User: The target is a DNA-directed RNA polymerase subunit from asterids: MFREMEVRGCVAISTKSLDRNGVVNQSSVVTRLLKELLLLKSTEEHGYFLAVTKLKSIGNGEFEEESRDIRFPVSVVCRTFLPVRGDIMLGVVHKIYRSGVFLRCGPMKFIYLSARKMPNFYHVQWKTQEVFMNDNLSRIENDVVIRFVVFATRWRKKDWNIEREFMILASIEGDGLGPVSLPGSDALDF

The starting minibinder is: MTLKEFAKRVKEMDKIFEEIVAGGDPKELKKKNKKLNKMFDEVMEFNKELIEGKKINLENLKA

Predicted structure:
């Protein structure tokens, strides 16, 4: 889920940003690269970029005549967040439908737990409230923390209202998965 | 917050993740979830400030 990955890219720096000796400020290069990675939000290979943890190298710059920039090959180490099939995670319920629930974990809001992946849970609607309940009176409702396994992932470069985002399919099929609270345990947090 | 301090904070998330994968007491898992989400919120806020072009102190990244 969390990883340290080498990221290679090219950073364009204006010739006006060089010092008198034509030397590039390494901090400016790292900052530029980090901004570009964060504006991407995520890639299919790396997941979500969280931080640059190390500068590995800045190669020789090459002047680009049309833009009048110098392009530097750069290698950094990044901390990334990339859920994959089999990962165990915690997510918080934030939307409930008859077909299932959406969970949130950090930057990920499109984590779907289908009712088909909730063994022994059934949908209950009471007035304006919706929950999933099992025979042991465990509840899956808004703000409940769910421990789940990643069943599938899909990266979307562009799809309607989603751009450079992961869609996660969750399952609570398995030992120790599902809502993490016991009946009444939430009352002890207040 | 400096980039070095930020990167260190982000690396500390590994410990929480390993504890979540291990499972355990529901009350402790809830505490870990709260801490993890707080750390994500700090990451998102720092990254938002960086994207908006606010100054970030980089001198400590290489130290």
């Amino acid at each position: 889920m969390f990883r340290e990955m080498e990221v290679r890219g090219c950073v364009a720096i204006s010739t006006k940003s060089l010092d008198r000796n034509g030397v590039v400020n390494q901090s400016s290069v790292v900052t530029r690269l980090l901004k570009e990675l964060l504006l991407l939000k995520s890639t299919e290979e790396h997941g979500y970029f969280l931080a640059v943890t190390k500068l590995k190298s800045i190669g020789n710059g090459e002047f680009e005549e049309e833009s009048r920039d110098i392009r530097f090959p750069v290698s950094v180490v990044c901390r990334t967040f990339l859920p994959v099939r089999g990962d165990i995670m915690l997510g918080v319920v934030h939307k409930i439908y008859r077909s299932g629930v959406f969970l949130r974990c950090g930057p990920m809001k499109f984590i779907y737990l289908s009712a088909r992946k909730m063994p022994n849970f059934y949908h209950v609607q009471w007035k304006t409230q919706e929950v999933f309940m099992n025979d042991n009176l465990s509840r899956i409702e808004n703000d409940v923390v769910i421990r789940f396994v990643v069943f599938a992932t899909r990266w979307r470069k562009k799809d309607w209202n989603i751009e450079r985002e992961f869609m996660i399919l969750a399952s609570i099929e398995g030992d120790g998965l599902g809502p993490v609270s016991l009946p009444g345990s939430d009352a002890l947090d207040f | 917050m400096t980039l070095k301090e930020f990167a260190k904070r982000v690396k500390e998330m590994d410990k929480i993740f390993e504890e979540i994968v291990a499972g355990g007491d529901p009350k402790e898992l809830k505490k870990k979830n709260k801490k993890l989400n707080k750390m994500f919120d700090e990451v998102m806020e720092f990254n938002k400030e960086l994207i908006e072009g606010k100054k970030i102190n980089l001198e400590n990244l290489k130290a």

All structures and binding effects here are computed predictions, not measurements.

True or false: mutating binder isoleucine 51 to phenylalanine would boost affinity.

Reply: False; predicted affinity goes down. Ile51, in helix 2, rests against target Leu38. The ring may be too bulky, but the variant has no reliable pose to confirm that.

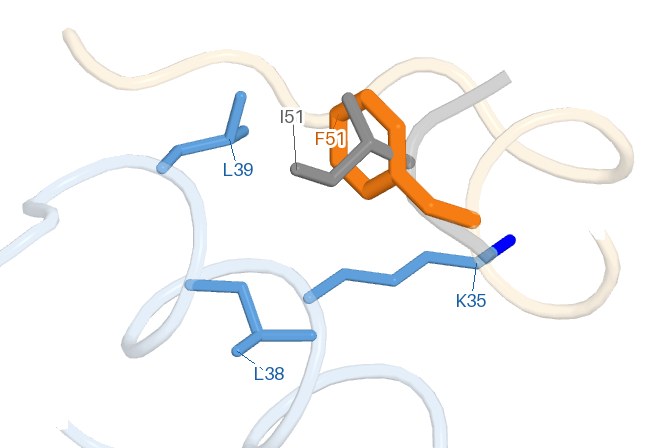
Isoleucine 51 (gray) to phenylalanine (orange), overlaid on the reference pose, with target Lys35, Leu38 and Leu39 (blue). Only one of the repeated predictions is pictured each time, with dashes for its possible hydrogen bonds; the description keeps to bonds found in a majority of the models.

User: Should leucine 61 to valine keep, gain or lose binding?

Reply: It is predicted to lose binding. Leu61, in the binder's tail, meets target Val30. Valine might fall short, though its placement is uncertain.

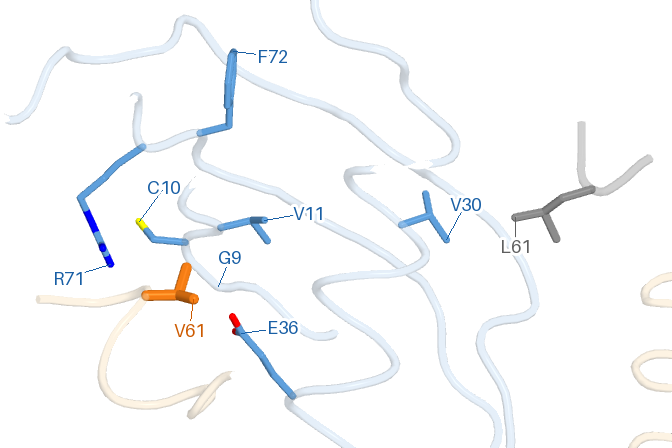
Leucine 61 to valine, overlaid on the reference pose, with target Val11, Val30 and Phe72.

User: Does methionine 13 to tyrosine make a weaker or stronger partner?

Reply: Weaker, by prediction. Met13, in helix 1, lies against target Phe2. No dependable pose emerges, but a rigid ring may fit less easily than an aliphatic chain.

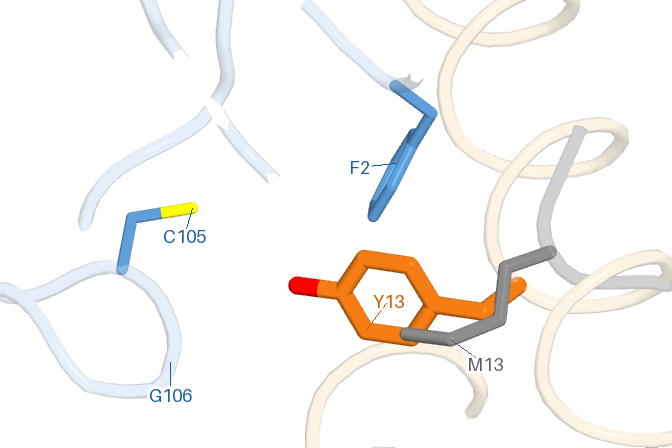
Methionine 13 to tyrosine, overlaid on the reference pose, with target Phe2, Cys105 and Gly106.

User: Does lysine 11 to tryptophan compromise binding relative to the reference?

Reply: Yes, it compromises predicted binding. Lys11, in helix 1, only grazes target Arg79. Tryptophan's contacts are unresolved, leaving the loss unexplained.

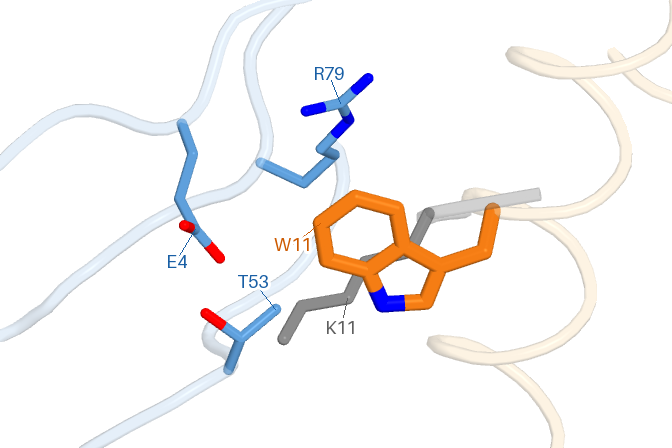
Lysine 11 to tryptophan, with target Glu4, Thr53 and Arg79.

User: Is the interaction reinforced by combining glycine 23 to phenylalanine, asparagine 33 to isoleucine, isoleucine 51 to lysine and leucine 58 to phenylalanine?

Reply: No, it is predicted to be undermined. In the binder's loops, Gly23 brushes target Arg147 and Leu58 meets target Ser27. In helix 2, Asn33 touches target Leu90 and Val145, and Ile51 touches target Leu38. The new contacts are uncertain, and no single mutation can be blamed.

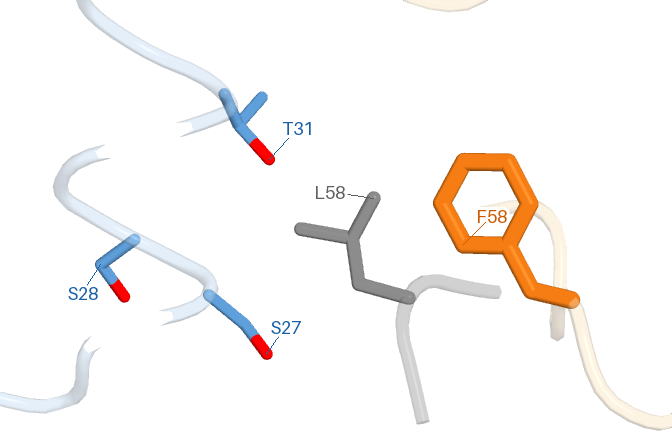
Leucine 58 to phenylalanine, overlaid on the reference pose, with target Ser27, Ser28 and Thr31.

User: Will a design with phenylalanine 6 to arginine, aspartate 14 to glutamate, phenylalanine 40 to aspartate and lysine 62 to isoleucine bind worse?

Reply: Yes, worse as modelled, with no trustworthy pose. In the reference, Phe6 meets target Ala51, Asp14 forms a salt bridge with target Arg79, and Lys62 skims target Gln26. Phe40, in helix 2, nestles among target Phe2, Phe81, Gly106 and Pro107. A charge in that nonpolar patch is plausibly costly, though its effect is not isolated.

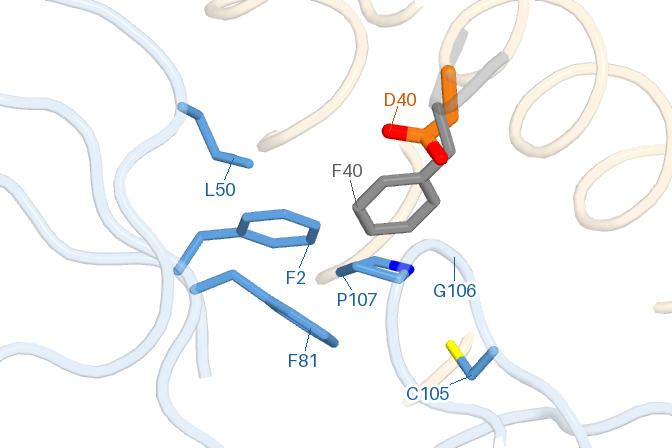
Phenylalanine 40 to aspartate, overlaid on the reference pose, with target Phe2, Phe81 and Pro107.

User: True or false: leucine 50 to proline would raise affinity.

Reply: False; computed affinity drops. Binder Leu50 leans on target Leu34. Proline may distort helix 2, although the variant's pose is unresolved.

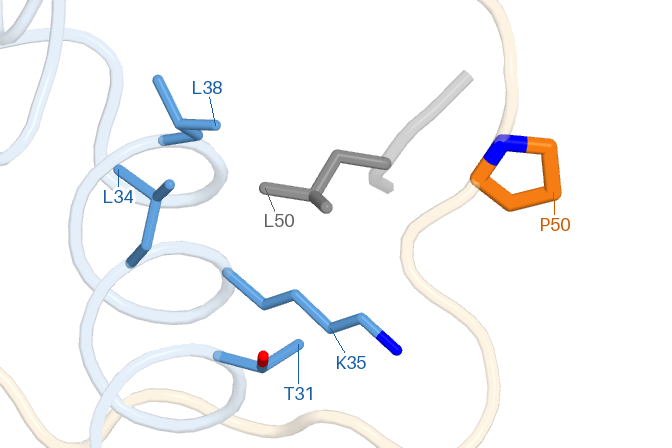
Leucine 50 to proline, overlaid on the reference pose, with target Leu34 and Leu38.

User: Would leucine 50 to aspartate keep, gain or lose binding?

Reply: It is expected to lose binding. Again the pose is uncertain, but both replacements suggest that target Leu34 favors a nonpolar, helix-friendly neighbor.

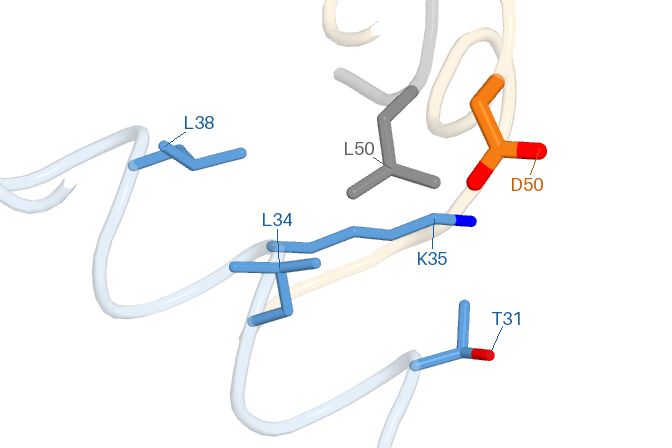
Leucine 50 to aspartate, overlaid on the reference pose, with target Leu34, Lys35 and Leu38.

User: Is the asparagine 47 to isoleucine design a weaker or stronger partner?

Reply: Weaker, the prediction suggests. Asn47, in helix 2, contacts target Leu38. Isoleucine would seem to suit that neighbor, and without a credible pose the loss goes unexplained.

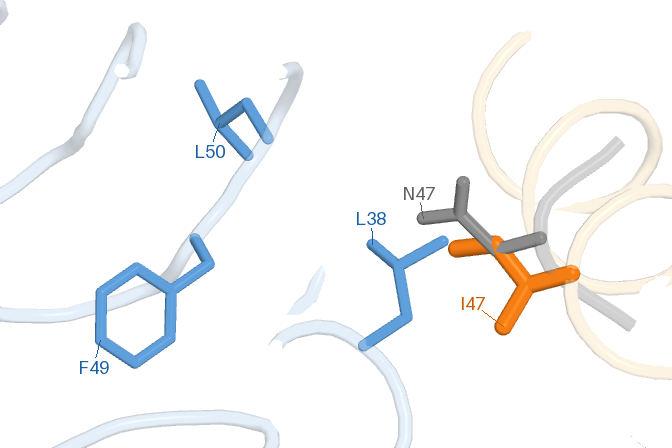
Asparagine 47 to isoleucine, with target Leu38, Phe49 and Leu50.

User: Does asparagine 60 to glutamate compromise binding relative to the reference, still the starting design?

Reply: No, it is a large predicted improvement and becomes the reference. Neither residue at this tail position touches the target steadily. However, neighboring Leu61 gains packing against target Lys54 and a backbone-to-backbone hydrogen bond with target Leu55, so the benefit may come indirectly from a repositioned tail.

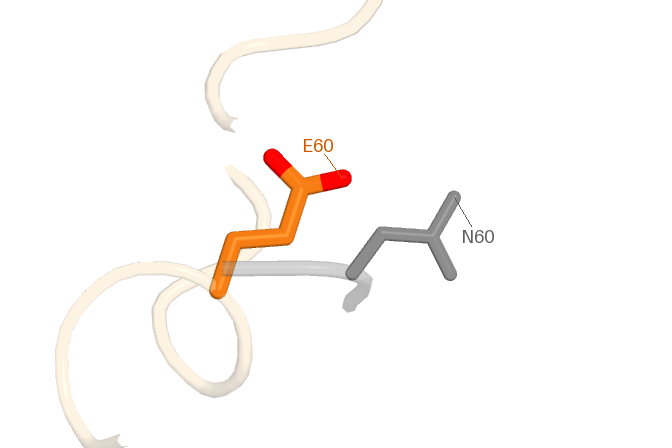
Asparagine 60 to glutamate, with the earlier binder overlaid on the new pose and no target residue near enough to draw.

User: Is the interaction likely to be reinforced by phenylalanine 6 to serine?

Reply: Yes, reinforced in the prediction, and serine carries forward. Phe6, in helix 1, sits against target Ala51, whereas Ser6 only grazes target Leu50 and Ala51. Meanwhile, binder Val10 reaches target Phe2 and binder Phe17 reaches target Cys105. Losing the ring may let the helix settle, although binder Lys11 now approaches the like-charged target Arg79.

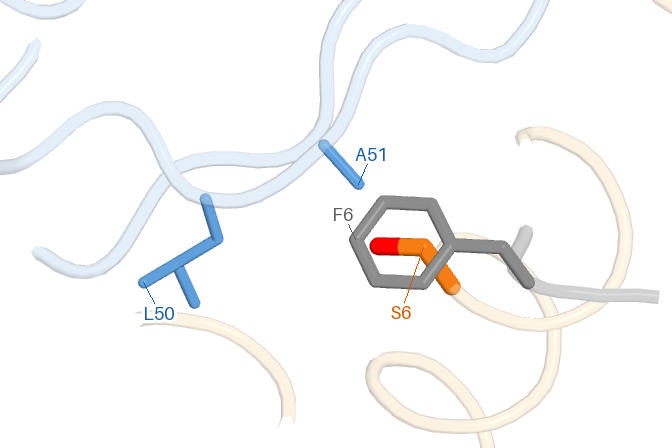
Phenylalanine 6 to serine, with target Leu50 and Ala51.

User: Is the phenylalanine 17 to isoleucine design going to bind worse?

Reply: Yes, predicted binding is worse. This helix 1 position keeps target Met1 and Phe2 but loses Phe81 and Cys105, and binder Val10 loses target Phe2. The patch seems to favor an aromatic ring's reach.

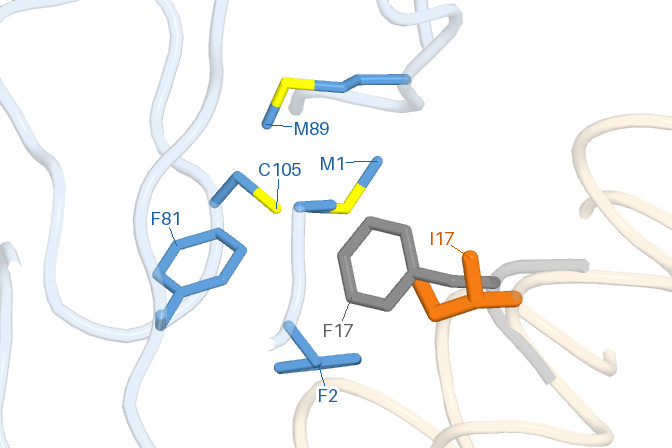
Phenylalanine 17 to isoleucine, with target Met1, Phe2, Phe81 and Cys105.

User: True or false: methionine 13 to valine would boost affinity.

Reply: False; predicted affinity stays about level, and the reference keeps methionine. Both side chains touch target Phe2, suggesting that a small aliphatic residue suffices where tyrosine fares poorly. In the tail, Ile56 gains a backbone hydrogen bond to target Ser27, while Leu58 loses target Leu55.

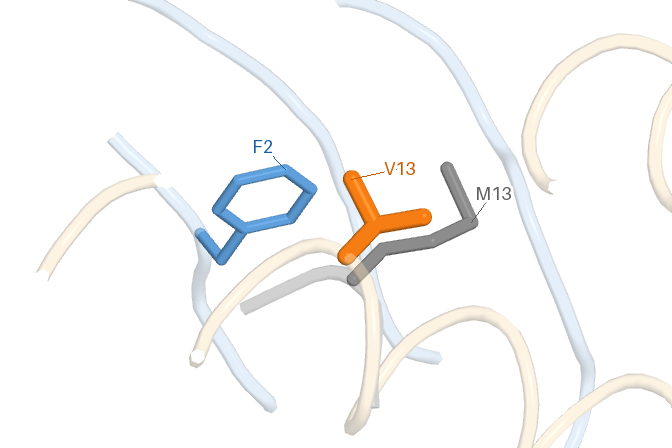
Methionine 13 to valine, with target Phe2.

User: Should lysine 11 to aspartate, phenylalanine 17 to tyrosine, glycine 23 to serine and isoleucine 51 to lysine together keep, gain or lose binding?

Reply: This design is expected to gain binding, and it becomes the reference. Asp11 replaces a like-charge encounter with a salt bridge to target Arg79. Tyr17 keeps target Met1 and Phe2 and trades Phe81 and Cys105 for Ile88, hydrogen bonding to its backbone. Ser23 makes a backbone hydrogen bond to target Arg147, and Lys51 preserves packing against target Leu38 and Leu39. The new polar pairings plausibly help, but no mutation earns the credit alone.

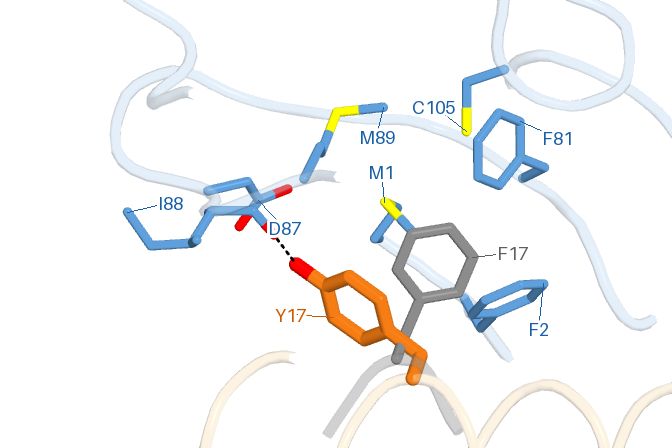
Phenylalanine 17 to tyrosine, with target Met1, Phe2 and Ile88.

User: Do valine 21 to glutamine, asparagine 47 to phenylalanine, isoleucine 56 to asparagine and alanine 63 to aspartate make a weaker or stronger partner?

Reply: Weaker, as computed, so the reference stands. Gln21 adds packing and a hydrogen bond with target Ile88. Phe47 covers more nonpolar surface but gives up asparagine's hydrogen bond to the backbone of target Leu50. In the tail, Asn56 loses target Val30 and the bond to target Ser27, while Asp63 loses a faint touch on target Lys54. These losses may outweigh the added packing, but the effects cannot be separated.

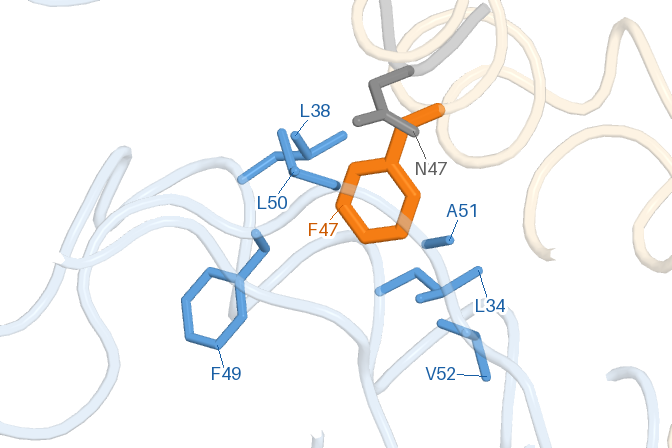
Asparagine 47 to phenylalanine, with target Leu34, Leu38, Phe49 and Leu50.

User: Which design ranks best overall?

Reply: The one carrying Ser6, Asp11, Tyr17, Ser23, Lys51 and Glu60, predicted to bind far better than the start: MTLKESAKRVDEMDKIYEEIVASGDPKELKKKNKKLNKMFDEVMEFNKELKEGKKINLEELKA

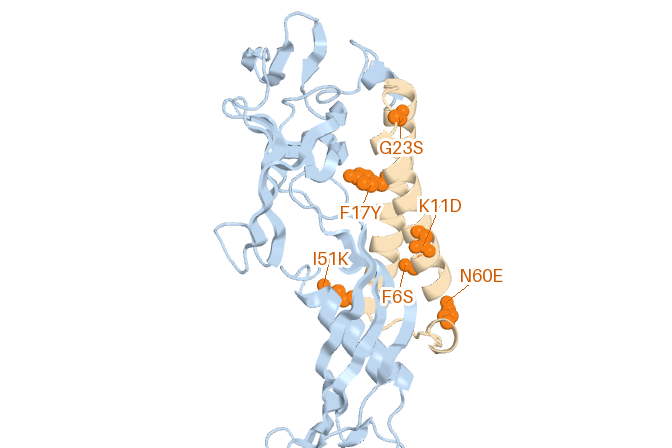
The final complex, with the target pale blue, the binder pale orange and the mutated side chains as orange spheres.

User: What does this target want from a binder?

Reply: The predictions favor a nonpolar center edged with polar pairings. Around target Phe2, that means aromatic residues at binder positions 17 and 40 and an aliphatic one at 13. Binder aspartates 11 and 14 pair with target Arg79, binder Lys30 pairs with target Asp186, and the binder's backbone at 21 and 23 bonds to target Arg147.

They also favor a small residue at binder position 6, asparagine at 47, and a tail with glutamate at 60 and nonpolar side chains at 56, 58 and 61. On the binder, they argue against tryptophan at 11, tyrosine at 13, isoleucine at 17 or 47, proline or aspartate at 50, phenylalanine at 51 and valine at 61.